Target, an archaeal polymerase nucleotidyl transferase domain-containing protein: MRVLDEWVERAKMIEGWRGWSRKIADAAADVLGDDVEVYVFGSAPRGEAIAASDVDILIVKENVPSEKSNRTEIKLEIERKAGLPKTHPFEIHIVDREEAVTYINHIRESLIRVR

Starting binder, a 126-residue nanobody: QVQLVESGGGLVQAGDSLRLSCAASGRTFSGYPMGWFRQALGKEREFVAVINWNGGSTYYTDSVKGRFTISRDNAKNTVYLQMNSLKPEDTAVYYCARVRAFLSSTPRWLELADYWGQGTQVTVSS

Computed backbone of the complex, before any changes:
């Protein structure tokens, strides 16, 4: 795939962020449990995304592992189960409830709940 | 808090079957993967089996595949381990644990356990 084709595919995924976020949310529930909360924020839900933008996904779960390596493995498993390619625009944040308060308080106006 | 209580252990002969139960109480059971682990005398605790929150996926350590079956009943907040064709090597204290994530691609089951039961002794004589 040429560099231009990668940017086209990235832009397509950003345009389809609602469908992708649903797949990510379903995968998150499969990996972390049915009680996860999933939110989308940033430029995509505001209608301001460009091809270089990220689509930010906040995944909230009580008692999520604090160890960085465990969070990385959880993120990778969610990406795999959602069917995301290795290169994609989704920035997945996995947080516990206390960490989520900070996120939600800072970005509440553009936050869309998917799960 | 979550409390986990194992039962069903005992002394049996090689080739026998046992069924372990893990009753959960407290906050949340049905939204989490659950696992069985074991610790033989003088050895480190090891993973045996894990089941996802909805019962749709399971994973077993190689030495028990085909002999042990993990299952769950979310209505009763209970996890089971059916142990068939028991061997002396299966002798251990068996622990039930809640697991924080179902990571089948890169298993880290012991690291992911956050609440443990007290354990139940299984002894398999030759």
């Amino acid at each position: 795939m040429r560099v231009l084709d990668e940017w086209v595919e990235r832009a397509k995924m950003i345009e389809g962020w609602r469908g992708w976020s649903r797949k990510i949310a379903d995968a998150a529930a499969d990996v972390l449990g049915d009680d996860v909360e999933v939110y989308v924020f940033g430029s995509a839900p505001r209608g301001e995304a460009i091809a270089a933008s990220d689509v930010d996904i906040l995944i909230v779960k009580e008692n999520v592992p604090s160890e960085k390596s465990n969070r990385t493995e959880i993120k990778l498993e969610i990406e795999r189960k959602a069917g995301l390619p290795k290169t994609h625009p989704f920035e997945i944040h996995i947080v516990d409830r206390e960490e989520a308060v900070t996120y939600i308080n800072h970005i509440r106006e553009s936050l869309i709940r998917v799960r | 808090q979550v409390q986990l209580v194992e039962s069903g252990g005992g002394l049996v002969q090689a080739g026998d079957s046992l069924r372990l139960s893990c009753a959960a109480s407290g906050r949340t059971f049905s939204g989490y993967p659950m696992g069985w682990f074991r610790q033989a005398l003088g050895k480190e605790r090891e993973f045996v089996a894990v089941i996802n929150w909805n019962g749709g996926s399971t994973y077993y350590t190689d030495s028990v595949k085909g002999r042990f079956t993990i299952s769950r009943d979310n209505a009763k907040n209970t996890v089971y381990l059916q142990m068939n064709s028991l061997k002396p090597e299966d002798t251990a204290v068996y622990y039930c644990a809640r697991v924080r994530a179902f990571l089948s691609s890169t298993p880290r089951w012991l690291e992911l356990a956050d609440y443990w039961g007290q354990g139940t002794q299984v002894t398999v004589s030759s």

The site combined helical stretches of the target, at Ala29 to Leu32 and between Ser69 and Lys81, with the strand residue Lys61 and the loops at Gly33 to Asp35 and Glu62 to Pro65. It was rich in acids, including Asp30, Asp34, Glu73 and Glu77, with nonpolar surface at Val31, Pro65 and Ile74. Numbering is sequential along each chain and follows no antibody scheme. Every structure and binding outcome here is a prediction from a modelled interface, not a measurement.

Round 1 made the substitution S104Y in the binder's CDR3, where Ser104 hydrogen-bonded to the target's Glu77. Following S104Y, predicted binding was greatly reduced relative to the starting design, which was kept. The variant could not be placed reliably on the target. Tyrosine carries its hydroxyl at the end of a bulky ring, and probably could not fit where serine had made a short-range bond.

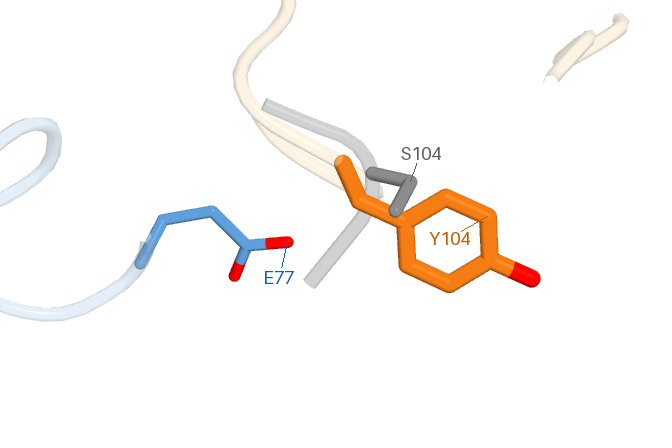
S104Y beside the target's Glu77, with the old side chain in gray, the new one in orange and the target in blue. Only one of the repeated predictions is pictured each time, with dashes for its possible hydrogen bonds; the text counts only contacts that most of the models share.

Round 2 tried L110N, at a CDR3 leucine with no consistent target contact. In the L110N variant, the binder's computed hold was stronger, and it became the best design so far. Asn110 made no lasting contact either, so the effect was presumably indirect. The binder's Gly31 gained a backbone-to-backbone hydrogen bond with the target's Asp34, and its Tyr59 bonded to the target's Glu77 and Arg80. Meanwhile, binder residues Asn52 and Trp53 lost their bonds to the target backbone, and Ser104 lost its bond to Glu77.

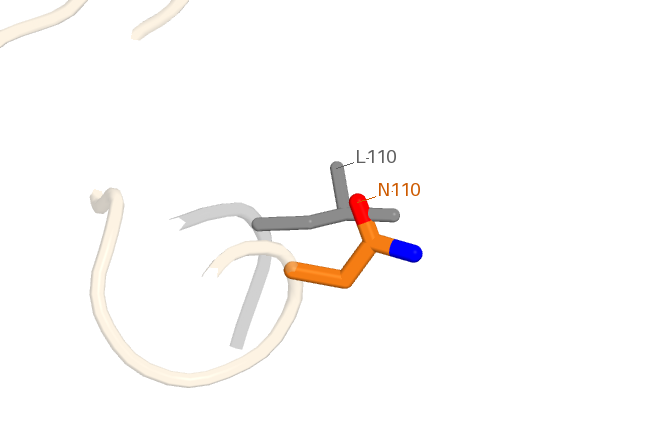
L110N, with no target residue near enough to be drawn.

Round 3 combined N52R, L103F and E111N. In CDR2, Asn52 grazed the target's Asp30. In CDR3, Leu103 lay against the target's Glu73 and Glu77, while Glu111 bonded to its Asn70 and sat near the like charge of its Glu67. As for this combination, the binder ended up binding far worse in the prediction, with no dependable placement. The larger arginine or phenylalanine may have crowded the interface, but no single substitution could be blamed.

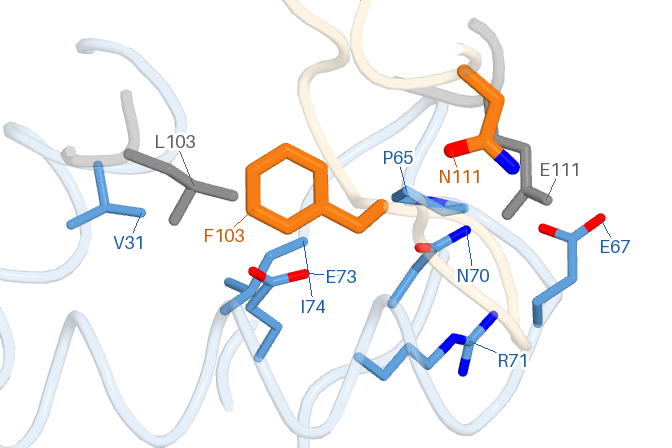
L103F and E111N laid onto the earlier design's pose, near target residues including Glu67, Asn70, Glu73 and Ile74.

Round 4 tested L112M, at a CDR3 leucine resting on the target's Pro65 and Asn70. The predicted outcome for engagement of the target was a large loss, and no credible complex emerged. Since methionine is also hydrophobic, leucine's branched, less flexible shape was probably what suited this spot.

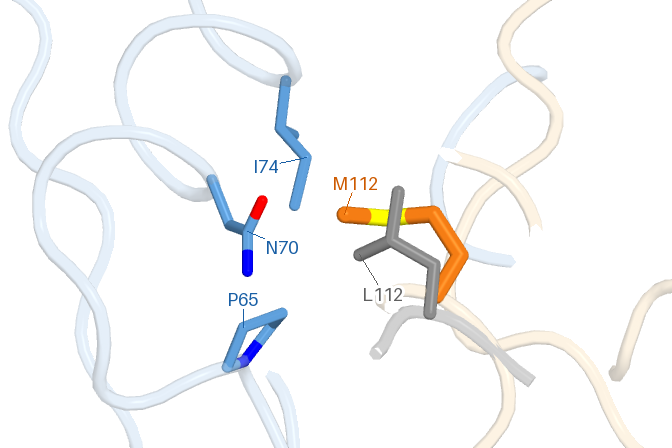
L112M with the target's Pro65, Asn70 and Ile74.

Round 5 repeated S104Y on the L110N design, in which Ser104 only brushed the target's Glu77. With S104Y engineered in, the target was expected to find the binder a far looser partner, and again the binding arrangement was uncertain. This time serine had no hydrogen bond to lose, which pointed to tyrosine's bulk as the likelier problem.

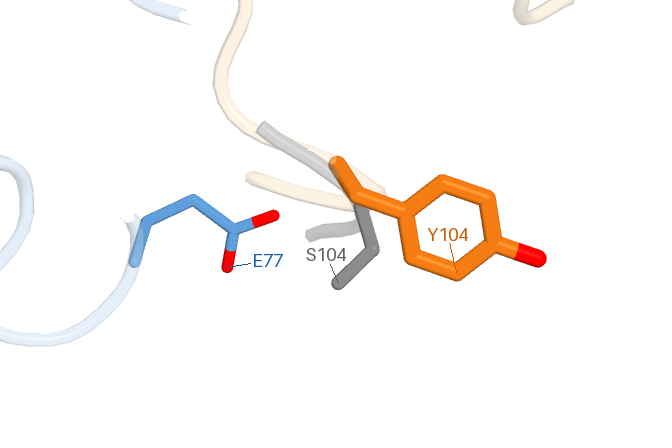
S104Y next to the target's Glu77.

Round 6 introduced R108H in CDR3, where Arg108 hydrogen-bonded to the target's Ser69 and formed a salt bridge with its Glu73. The model estimated that R108H diminished binding. His108 only skimmed the target's Ser69, Asn70 and Glu73. Being shorter and mostly uncharged, histidine likely lacked both the reach and the attraction that arginine brought to this acidic helix.

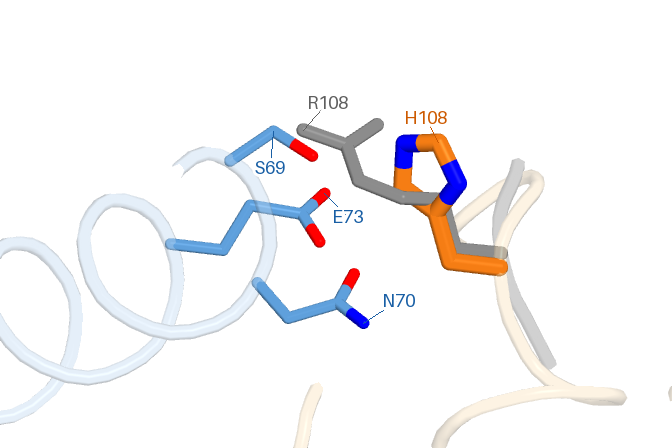
R108H with the target's Ser69, Asn70 and Glu73.

Round 7 changed all three CDRs with G31N, Y59Q and R108S. Gly31 shared a backbone bond with the target's Asp34, Tyr59 bonded to its Glu77 and Arg80, and Arg108 engaged its Ser69 and Glu73. Following these substitutions, modelled binding was sharply reduced, and new contacts could not be assigned. Losing the arginine plausibly contributed, as in round 6, though the other changes also put hydrogen bonds at risk.

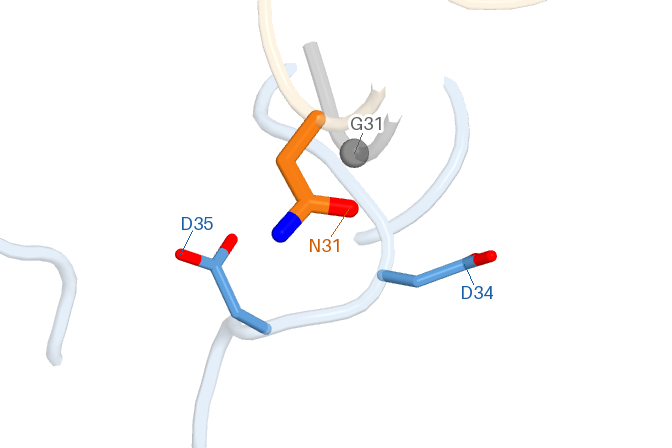
G31N beside the target's Asp34 and Asp35.

Round 8 brought together P33S in CDR1 and S104E and D114T in CDR3. Pro33 sat against the target's Leu32, while Ser104 and Asp114 lightly touched its Glu77 and Asn63, respectively. In this variant, the binder's predicted hold was far weaker, with no trustworthy bound structure. Glu104 may have been repelled by the target's Glu77, but that substitution was not tested alone.

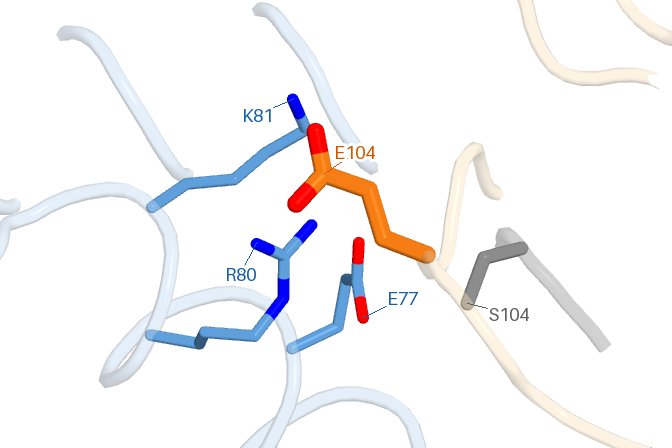
S104E laid onto the earlier design's pose, with the target's Glu77, Arg80 and Lys81.

Round 9 made P33T, R100H and S104A. Pro33 contacted the target's Leu32, Arg100 in CDR3 leaned on its Pro65, and Ser104 just reached its Glu77. As for these substitutions, the binder ended up binding worse in the model. His100 spread across the target's Asn63, Val64 and Pro65, but Thr33 only grazed its Val31, and Ala104 stayed marginal to its Glu77. The Gly31 and Tyr59 bonds from round 2 disappeared, although new contacts formed with the target's Ala29, Val31 and Lys61. Losing proline's packing and rigidity may have outweighed any gain.

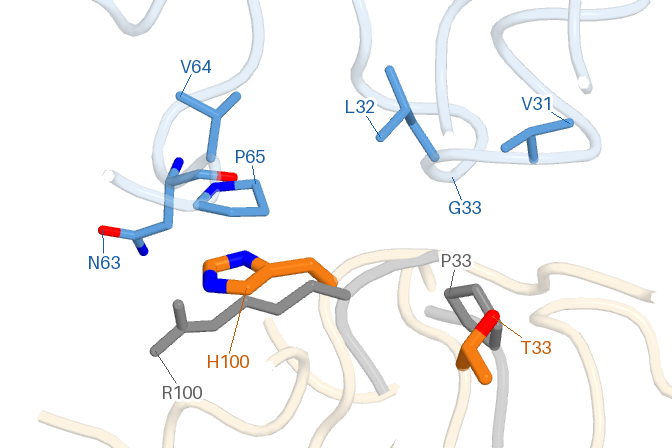
R100H and P33T with target residues Val31 to Gly33 and Asn63 to Pro65.

Round 10 combined Y32W, N52D and L103I. Tyr32 in CDR1 made glancing contact with the target's Asp35 and Lys61, as Asn52 did with its Asp30, and Leu103 rested on its Glu73 and Glu77. The computed outcome for target engagement was a large loss, leaving no reliable complex to inspect. An added acid near Asp30 was one possible cause, and altered shape at the other two positions was another.

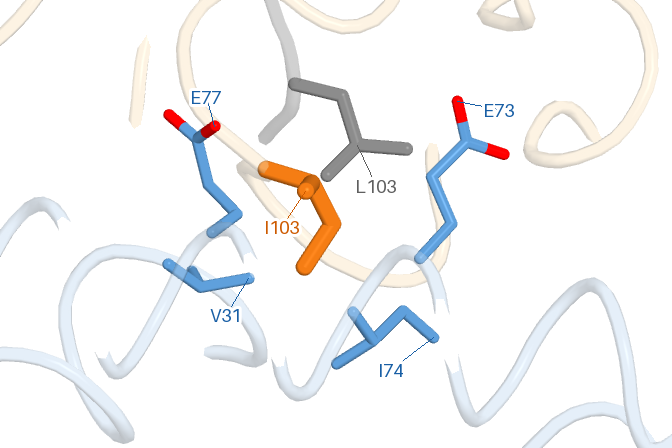
L103I laid onto the earlier design's pose, with the target's Val31, Glu73, Ile74 and Glu77.

Round 11 altered CDR3 with F102W, R108K and L112S. Phe102 nestled against the target's Asp30, Val31 and Lys81 and shared a backbone bond with Val31. Arg108 held the target's Ser69 and Glu73, and Leu112 covered its Pro65 and Asn70. With these changes built in, the target was predicted to find the binder a much looser partner, without a well-defined position. Given round 4, removing Leu112 was a reasonable suspect, though its share could not be separated.

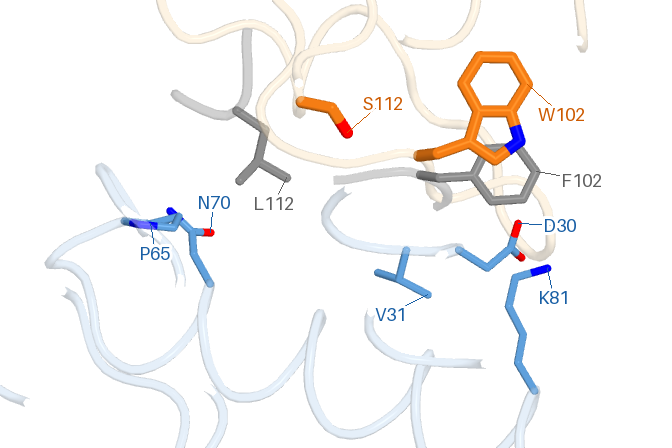
F102W and L112S with the target's Asp30, Val31, Pro65, Asn70 and Lys81.

Round 12 tested N52D alone, still on the L110N design, where Asn52 scarcely met the target's Asp30. The model estimated that N52D greatly diminished binding, and gave no convincing placement. Aspartate is about the size of asparagine, so its negative charge beside Asp30, or the loss of the amide's hydrogen-bond donor, was the likely cause. This substitution could have been enough to explain round 10.

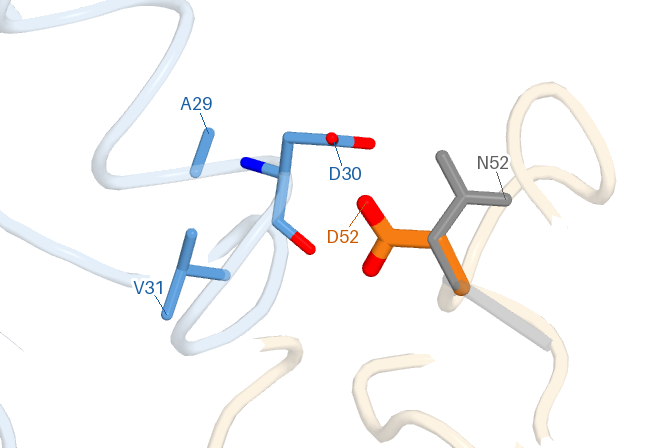
N52D laid onto the earlier design's pose, with the target's Ala29, Asp30 and Val31.

Round 13 made R100L, where Arg100 lay against the target's Pro65 without forming a salt bridge. Following R100L, predicted binding was greatly enhanced, and the substitution joined L110N in the best design so far. Leu100 fitted against the target's Asn63, Val64 and Pro65. The backbone of the binder's Gly31 traded the target's Asp34 for Lys61, and binder residues Tyr32 and Asn52 bonded to the target backbone at Asn63 and Asp30, respectively, while Tyr59 lost its bonds. A compact nonpolar side chain probably suited this valine and proline surface and let neighbouring loops settle. Histidine had reached the same residues in round 9, but its accompanying substitutions obscured its own effect.

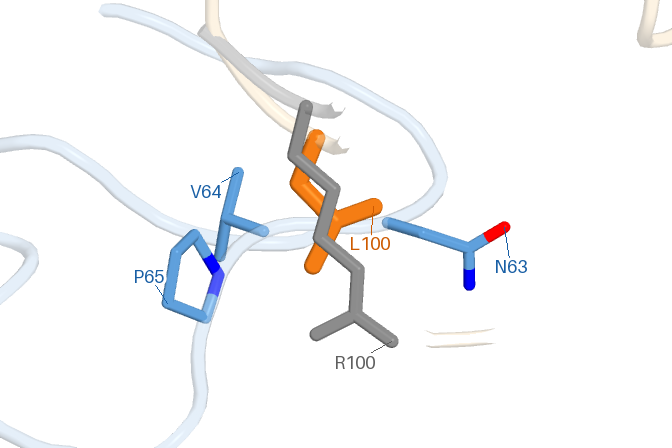
R100L with the target's Asn63, Val64 and Pro65.

Round 14 combined W53S, P107G and W109Y. Trp53 in CDR2 bonded to the backbone of the target's Ala29 and lay over its Gly33 and Asp34, whereas Pro107 and Trp109 in CDR3 had no persistent target contact. In this variant, the binder's modelled hold was stronger, and all three substitutions were carried forward. Ser53 only brushed tryptophan's former partners, and Gly107 and Tyr109 made no regular contact, but the binder's Phe102 gained packing against the target's Val31 and Lys81. The loops may have seated differently, though the contacts did not reveal which substitution helped.

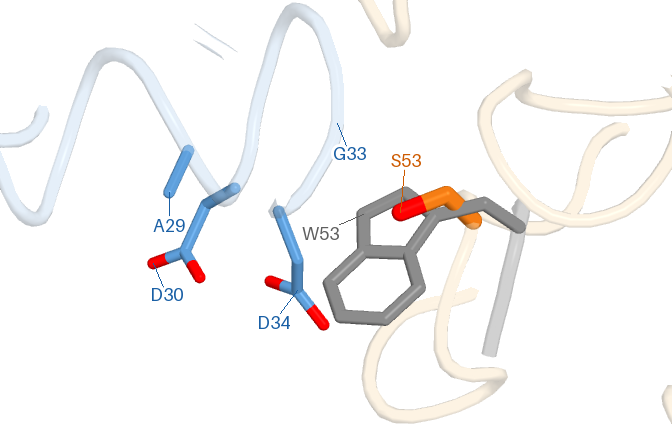
W53S with the target's Ala29, Asp30, Gly33 and Asp34.

Round 15 tried F102Q, where Phe102 pressed against the target's Val31 and Lys81 and shared a backbone bond with Val31. As for F102Q, the binder was predicted to bind about as well as before, and phenylalanine was retained. Gln102 kept the backbone bond but not the packing. The binder's Leu112 gained contact with the target's Pro65, while its Ser105 lost a bond to the target's Glu77. The backbone at position 102 therefore seemed to matter more than the ring.

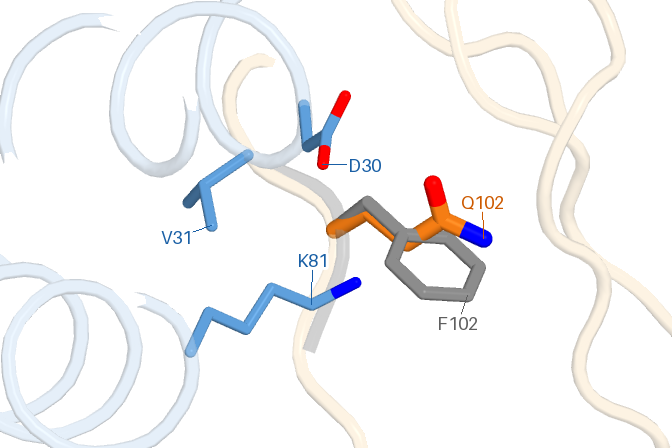
F102Q with the target's Asp30, Val31 and Lys81.

The best design overall came from round 14. It carried W53S, R100L, P107G, W109Y and L110N, had a confidently modelled interface, and was predicted to bind far better than the starting nanobody.

Final design: QVQLVESGGGLVQAGDSLRLSCAASGRTFSGYPMGWFRQALGKEREFVAVINSNGGSTYYTDSVKGRFTISRDNAKNTVYLQMNSLKPEDTAVYYCARVLAFLSSTGRYNELADYWGQGTQVTVSS

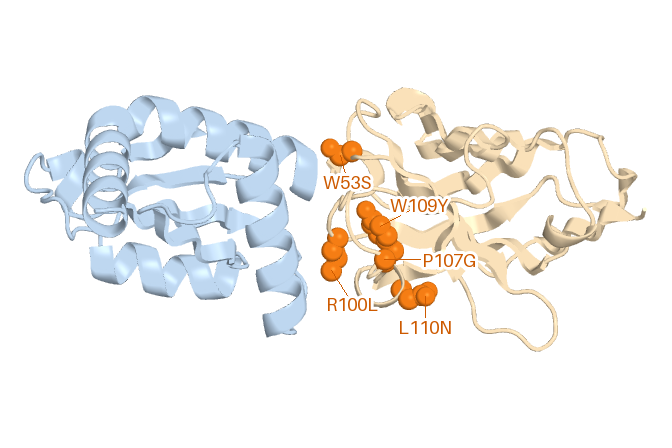
The whole final complex, with the target in pale blue, the binder in pale orange and the side chains that differ from the start as orange spheres.

Against this target, the predictions favored an interface carried mainly by CDR3. The clearest preferences were leucine at binder position 100 against the target's Asn63 to Pro65, leucine at 112 beside its Asn70, and arginine at 108 reaching its Ser69, Asn70 and Glu73. They also favored a small serine at 104 by the target's Glu77 and a neutral asparagine at 52 by its Asp30. Binder position 102 supplied a backbone bond and accepted either phenylalanine or glutamine. The binder's Gly31, Tyr32, Ala101, Leu103 and Ser105 completed the interface but were never varied alone, while Asn110 helped from outside it. The predictions argued against bulk at 104, an acid at 52, histidine at 108 and even a conservative methionine at 112.